Engineer: The target is barstar, the barnase inhibitor, from Janthinobacterium: MKKIDIFVCSDTEIRSCASWQDAFDSFPVTGITLPGELDFASLGQLLTHSTASVLRPVPILGGDLYVFSTAIGQALDRIAADDLADIAVAWAQTAPWAGLEVNPVDLAGFLMELKANWHRSATPDKALFLWLDA

The starting minibinder is: SAEEIRRDIKLLFKAAKKVVEKVEREGREDVYDVFADPEKFERYVREVIEEEGLEIPEDRLREFLRKFAEVADNPELFIEALRQ

Co-folded model of the target and the binder:
Amino acid sequence: MKKIDIFVCSDTEIRSCASWQDAFDSFPVTGITLPGELDFASLGQLLTHSTASVLRPVPILGGDLYVFSTAIGQALDRIAADDLADIAVAWAQTAPWAGLEVNPVDLAGFLMELKANWHRSATPDKALFLWLDA
Amino acid sequence: SAEEIRRDIKLLFKAAKKVVEKVEREGREDVYDVFADPEKFERYVREVIEEEGLEIPEDRLREFLRKFAEVADNPELFIEALRQ
Repeated sequence: MKKIDIFVCSDTEIRSCASWQDAFDSFPVTGITLPGELDFASLGQLLTHSTASVLRPVPILGGDLYVFSTAIGQALDRIAADDLADIAVAWAQTAPWAGLEVNPVDLAGFLMELKANWHRSATPDKALFLWLDA
Repeated sequence: SAEEIRRDIKLLFKAAKKVVEKVEREGREDVYDVFADPEKFERYVREVIEEEGLEIPEDRLREFLRKFAEVADNPELFIEALRQ
């Protein structure tokens, strides 16, 4: 099982955190635990219709922190909640999960929570930061 | 099939949006209280499915209701997502 958390905050805000727990306590966060590898390249393609890289490492807080490209947040602004269900089903069918039981309802709920957290943040220059719990 | 799963999930989210509309239209309950109470939410979802004539397999409905029960402590996120 892989556990991830996605924070909504600015680069300045995350760099001011002393620890992962400080970020978790301070910013809107969407978490999920799923079997196998999460295919963020495929999710990025589904959301943006582009094969461009969607994640960049951010070497702070002593762990596996990444930031999504700005195109992902822009896609969350544009894509209606009903259409995220289609994306969740397509994402559940990607190759890293072949032969694993991934529930597309859980993925749809994750994407909807992520969109809601993204929408409610008023932070200027907000971005999506991914924390992988190894 | 993938097409059936996609159709079922879209119908379930449509039903959840209709629950918000129904609760607000009737004015008898607070929509946040409905989404925070899994038994109330299930009753409203099943009412909407019947009223709209939606054909959704019971196992898919159960998976959906289980997911909503997991988030009942913070229903605002789902209500806001359904309104977007």

Analyst: Every structure and binding effect here is computed, not measured.

Engineer: Does leucine in place of Ile9, with alanine in place of Leu77, make a better binder? Neither old residue has reliable contacts, since the starting design has no clear docking position.

Analyst: Yes, a far better one by prediction, and it becomes the running best. Leu9, in helix 1, rests against target Ala85, Val105 and Ala108, while Ala77, in helix 5, meets target Ala116 and Arg120. Leucine may suit that nonpolar patch and alanine may allow a closer approach, but their contributions can't be separated.

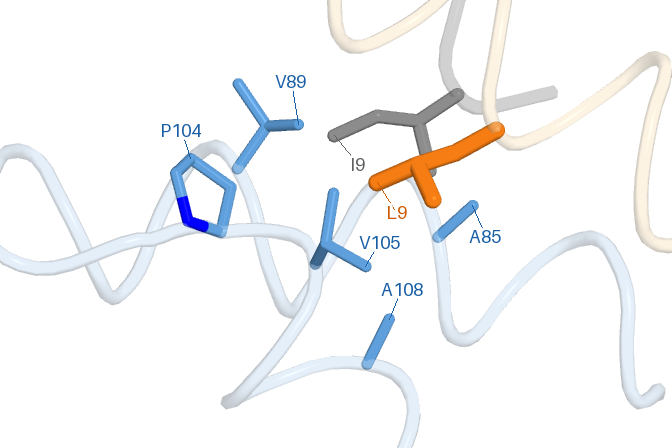
Leucine (orange) in place of binder Ile9 (gray), with target Ala85, Val89, Pro104, Val105 and Ala108 in blue. Dashes in these pictures mark polar contacts in a single prediction; a bond that most other predictions lack is treated as absent in the text.

Engineer: Would aspartate in place of Leu9, on that same patch, bind weaker or stronger than the running best?

Analyst: Much weaker, the predictions say. The binder no longer docks convincingly, probably because burying a charge among nonpolar side chains is costly.

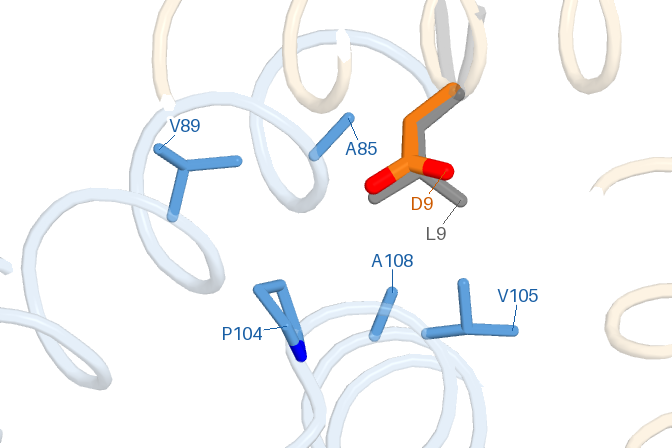
Aspartate in place of binder Leu9, laid onto the earlier pose, with target Ala85, Val89, Pro104, Val105 and Ala108.

Engineer: I only have budget for variants that improve binding. Does lysine in place of Glu63, which touches target Val105 from helix 4, qualify?

Analyst: It doesn't; predicted binding falls sharply. Lys63 only grazes target Asn103, and binder Phe13, Lys67 and Val71 lose target Asp82, Gly109 and Glu113, respectively. The charge reversal may shift the whole binder.

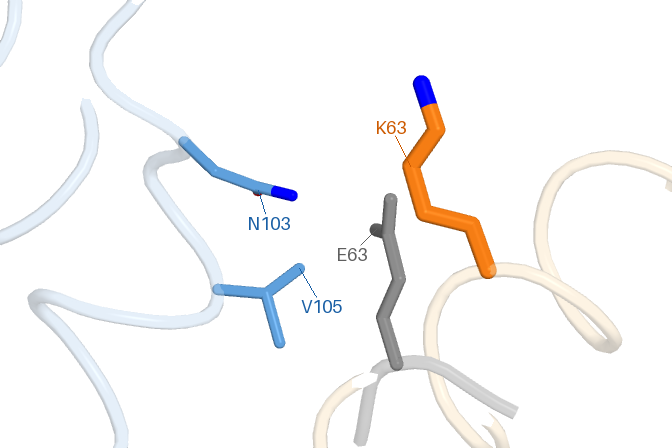
Lysine in place of binder Glu63, with target Asn103 and Val105.

Engineer: Does binding get worse or better with alanine in place of Leu9, which contacts target Ala85, Val105 and Ala108?

Analyst: Far worse, as modelled, with no dependable docking position. Alanine adds no charge, so this position appears to need nonpolar bulk.

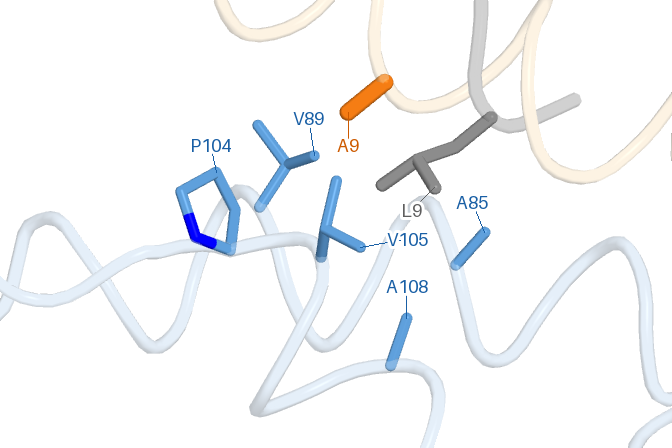
Alanine in place of binder Leu9, with target Ala85, Val105 and Ala108.

Engineer: Ile5, in helix 1, lies against target Pro104. Explain whether alanine in its place gains or loses affinity.

Analyst: It loses predicted affinity. Ala5 only brushes target Val89 and Pro104, and binder Lys10 stops packing against target Asp86. The methyl group seems too short, and new hydrogen bonds from binder Asn74 to target Asn117 and Arg120 don't compensate.

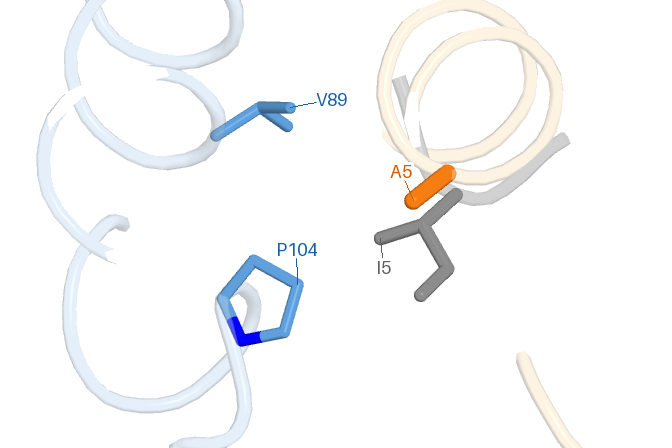
Alanine in place of binder Ile5, with target Val89 and Pro104.

Engineer: Does leucine in place of Val71, which meets target Glu113 from helix 4, make a better binder?

Analyst: Yes, it is predicted to, and this becomes the running best. Leu71 keeps that contact, binder Phe68 gains target Gly109 and Met112, and binder Asn74 hydrogen-bonds to target Asn117. The longer side chain may seat its neighbours better.

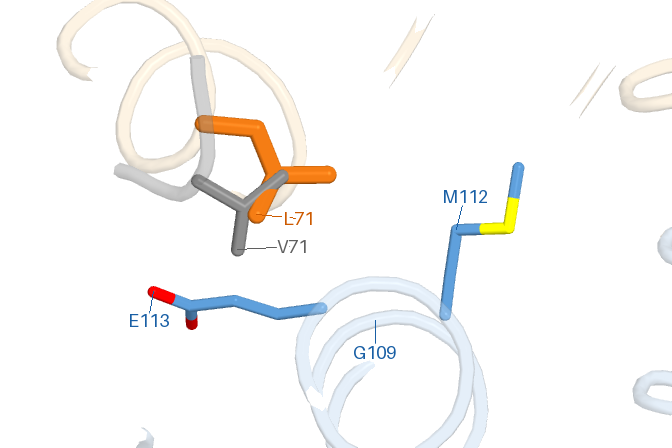
Leucine in place of binder Val71, with target Gly109, Met112 and Glu113.

Engineer: Binder Arg6 touches target Val89 and forms a salt bridge with Asp86, while binder Phe68 covers target Gly109 and Met112. Would histidine in place of Arg6, with tyrosine in place of Phe68, bind weaker or stronger?

Analyst: Much weaker is the expectation, and no credible bound arrangement emerges. Histidine, shorter and mostly neutral, probably forfeits the salt bridge, while tyrosine brings a hydroxyl to a nonpolar contact. Either could be responsible.

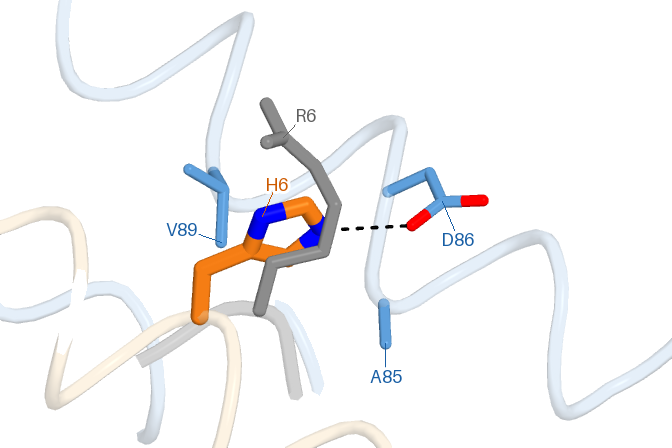
Histidine in place of binder Arg6, with target Ala85, Asp86 and Val89.

Engineer: Does valine in place of both Ile5 and Ile79 qualify for my budget? Ile5 touches target Pro104, and Ile79, in helix 5, has no consistent target contact.

Analyst: It qualifies; computed binding goes up, and both substitutions carry forward. Val5 still reaches Pro104, and Val79 stays off the interface. Binder Lys17 gains a salt bridge with target Asp82, while binder Asn74 loses its hydrogen bond to target Asn117. A smaller branched residue may let helix 1 settle, though neither substitution is isolated.

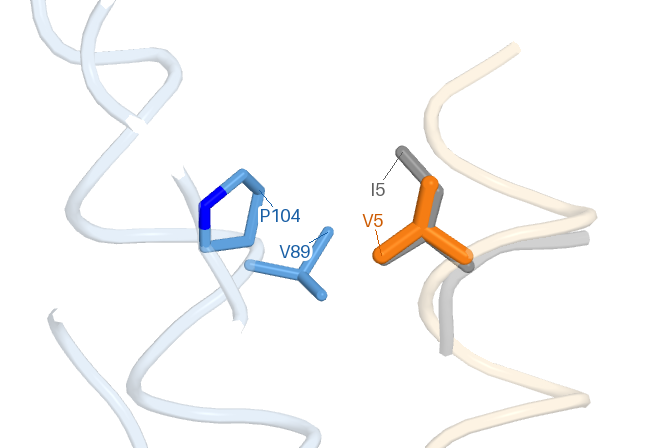
Valine in place of binder Ile5, with target Val89 and Pro104.

Engineer: Phe13, in helix 1, spans target Ala81, Asp82, Ala85, Ala108 and Met112. Is binding worse or better with alanine in its place?

Analyst: Far worse, by prediction. Ala13 keeps only Asp82, binder Leu9 loses target Ala108, and binder Phe68 loses target Gly109 and Met112. Removing the ring probably leaves a gap that loosens nearby packing.

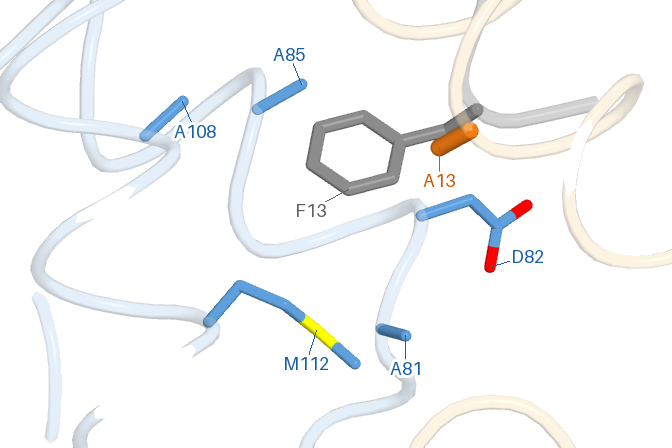
Alanine in place of binder Phe13, with target Ala81, Asp82, Ala85, Ala108 and Met112.

Engineer: Explain whether glutamine in place of Ala2, with tyrosine in place of Phe68, gains or loses affinity. Ala2 meets target Gln93 from helix 1, and Phe68 meets target Gly109 and Met112 from helix 4.

Analyst: It loses a great deal of modelled affinity. Gln2 retains its partner, but Tyr68 has no lasting contact. Binder Arg6, Leu9 and Lys10 lose some packing, although binder Gln84 gains target His119. The hydroxyl may be a poor fit, but tyrosine has only appeared alongside another substitution.

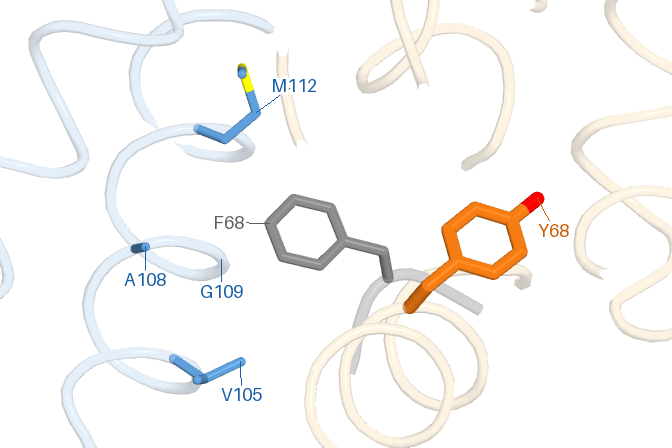
Tyrosine in place of binder Phe68, with target Val105, Ala108, Gly109 and Met112.

Engineer: Does asparagine in place of Phe13, the ring reaching from target Ala81 across to Met112, make a better binder?

Analyst: No, a far worse one in the predictions. Asn13 only skims target Ala81, Asp82, Ala85 and Met112, and binder Leu9 and Lys10 lose packing, despite gains at binder Val5 and Gln84. A short polar amide seems a poor match for this largely nonpolar spot.

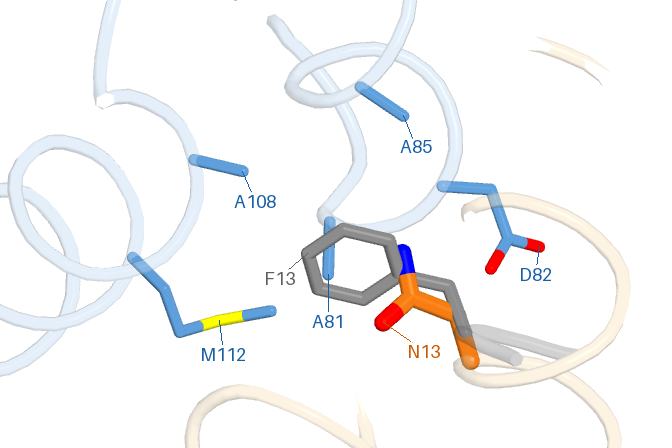
Asparagine in place of binder Phe13, with target Ala81, Asp82, Ala85, Ala108 and Met112.

Engineer: Would leucine in place of Phe13, against the same surface, bind weaker or stronger?

Analyst: Stronger, as computed, making it the running best. Leu13 touches just target Asp82 and Ala85, while binder Lys14 gains Asp82 and binder Gln84 gains target His119. Leucine may supply enough nonpolar bulk while letting the helix sit closer.

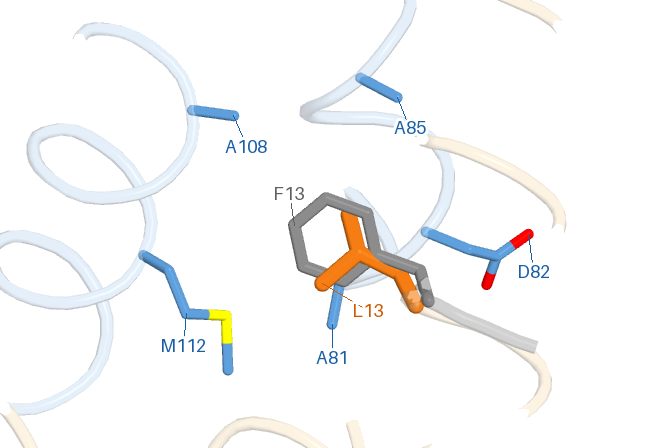
Leucine in place of binder Phe13, with target Ala81, Asp82, Ala85, Ala108 and Met112.

Engineer: In helix 1, Lys10 forms salt bridges with target Asp83 and Asp86, and Lys14 leans on target Asp82. Does glutamate in place of Lys10, with glutamine in place of Lys14, qualify for my budget?

Analyst: It doesn't; predicted binding is about flat, so both lysines stay. Glu10 loses the salt bridges and binder Ala81 and Leu82 lose packing, but Gln14 hydrogen-bonds to target Asp82. That bond may compensate, or those bridges may contribute little.

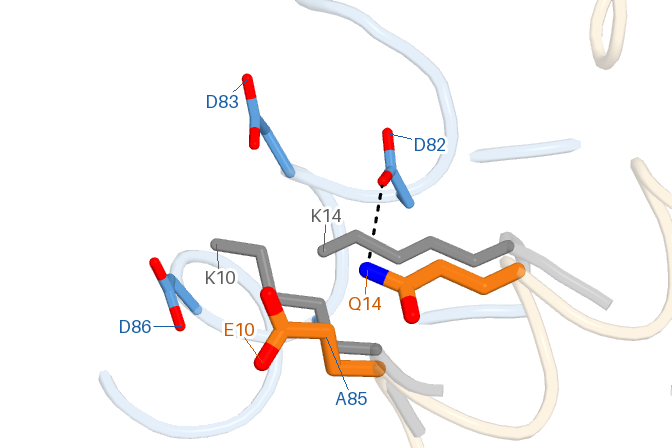
Glutamate and glutamine in place of binder Lys10 and Lys14, with target Asp82, Asp83, Ala85 and Asp86.

Engineer: Is binding worse or better with phenylalanine in place of Leu13 and aspartate in place of Asn74? Leu13 contacts target Asp82 and Ala85, and Asn74, in a loop, contacts target Arg120.

Analyst: Worse, according to the predictions. Phe13 regains its broad footprint and Asp74 forms a salt bridge with Arg120, but binder Leu71 loses target Met112. This fits the earlier preference for leucine, though aspartate may contribute. More contacts need not mean a better fit.

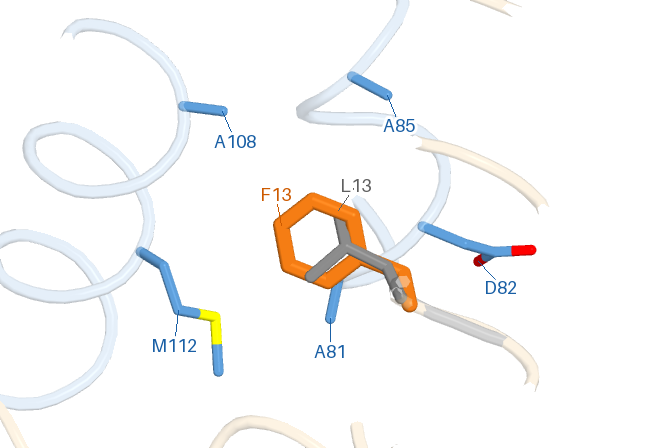
Phenylalanine in place of binder Leu13, with target Ala81, Asp82, Ala85, Ala108 and Met112.

Engineer: Explain whether alanine in place of Val5, with asparagine in place of Glu63, gains or loses affinity. The old residues touch target Pro104 and Val105, respectively.

Analyst: It loses predicted affinity heavily. Asn63 keeps Val105 and hydrogen-bonds to target Asn103, but Ala5 disengages, and binder Arg6, Leu71 and Ala81 lose packing. Alanine again looks too short, though asparagine may share the blame.

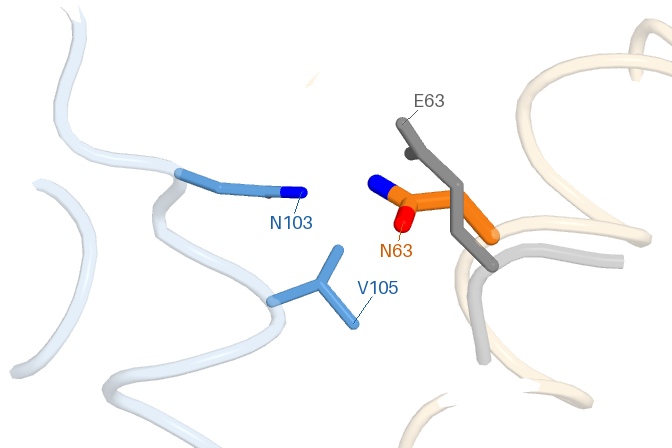
Asparagine in place of binder Glu63, with target Asn103 and Val105.

Engineer: Does lysine in place of Glu63, with tyrosine in place of Phe64, make a better binder? Glu63 rests on target Val105, which Phe64 only brushes.

Analyst: No, it is expected to be much worse. Tyr64 settles against Val105, but Lys63 finds no stable partner. Binder Lys14 loses target Asp82, and binder Lys67 and Phe68 lose target Gly109. This echoes the result with Lys63 alone, suggesting lysine is the problem.

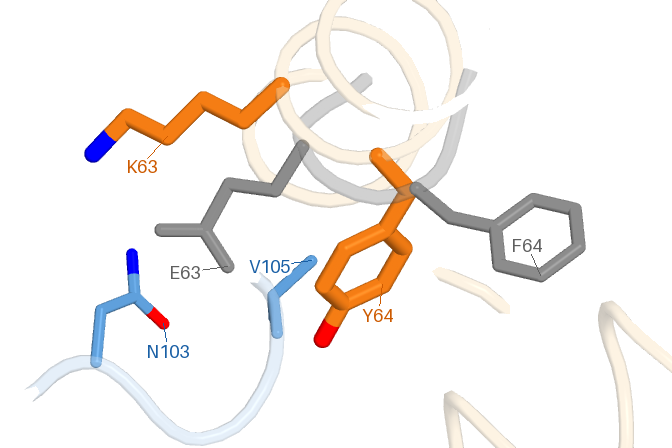
Lysine and tyrosine in place of binder Glu63 and Phe64, with target Asn103 and Val105.

Engineer: Would aspartate in place of Glu63, with glycine in place of Phe68, bind weaker or stronger? Glu63 touches target Val105, and Phe68 covers target Gly109 and Met112.

Analyst: Weaker, as modelled. Asp63 keeps Val105 and hydrogen-bonds to target Asn103, but Gly68 holds no contact, and binder Leu71, Asn74 and Ala77 lose packing. Glycine removes the ring and may loosen helix 4, though its effect isn't isolated.

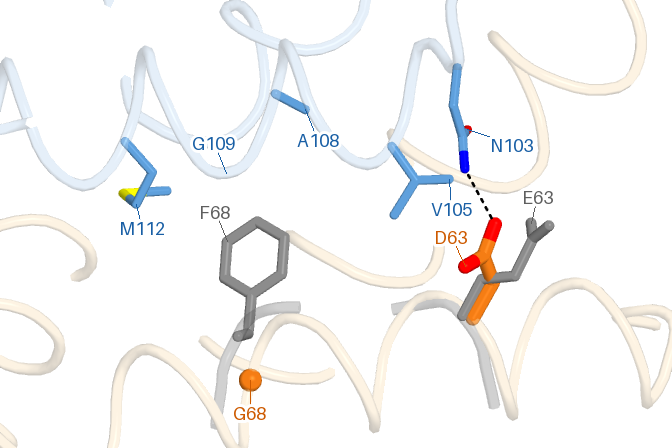
Aspartate and glycine in place of binder Glu63 and Phe68, with target Asn103, Val105, Ala108, Gly109 and Met112.

Engineer: Does aspartate in place of Leu11, in helix 1, with alanine in place of Pro75, in helix 5, qualify for my budget? Neither old residue consistently touches the target.

Analyst: It qualifies; predicted binding goes up, and this becomes the running best. Neither new residue engages the target, so the contacts don't explain the gain.

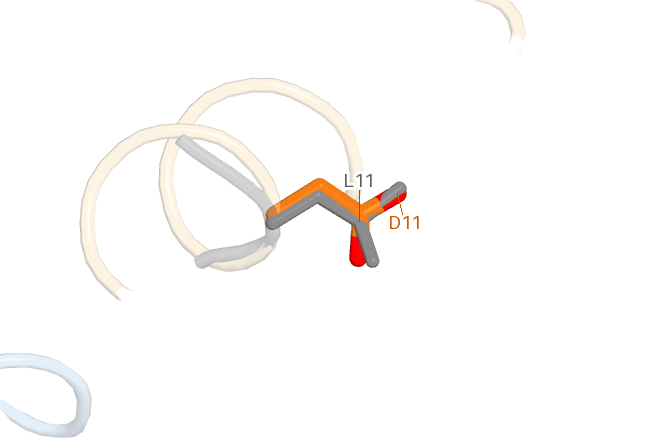
Aspartate in place of binder Leu11, with no target residue near enough to draw.

Engineer: Which design is best overall?

Analyst: That last variant, predicted to bind far better than the start. It carries Val5, Leu9, Asp11, Leu13, Leu71, Ala75, Ala77 and Val79: SAEEVRRDLKDLLKAAKKVVEKVEREGREDVYDVFADPEKFERYVREVIEEEGLEIPEDRLREFLRKFAELADNAEAFVEALRQ

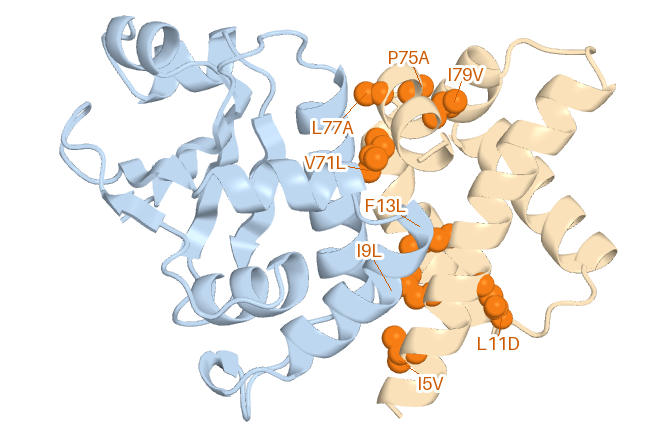
The final complex, with the target pale blue, the binder pale orange and side chains that differ from the start as orange spheres.

Engineer: What does this target want from a binder?

Analyst: The predictions favor medium-sized nonpolar side chains along helix 1: Val5 against target Pro104, Leu9 against target Ala85, Val105 and Ala108, and Leu13, in preference to phenylalanine, against target Asp82 and Ala85. From helix 4, they favor Phe68 over target Gly109 and Met112, and Leu71 against target Met112 and Glu113. Small Ala77 in helix 5 sits by target Ala116 and Arg120.

Around that core, binder Arg6, Lys10 and Lys17 pair with the target's acidic stretch of Asp82, Asp83 and Asp86, and binder Arg66 pairs with target Asp106. Lys10 appears replaceable, at least when Gln14 comes with the change.

The predictions favor keeping binder Glu63 and avoiding lysine there, alanine at positions 5, 9 and 13, aspartate at 9 and asparagine at 13. Histidine at 6 and tyrosine or glycine at 68 also look unfavorable, though that evidence comes only from paired substitutions.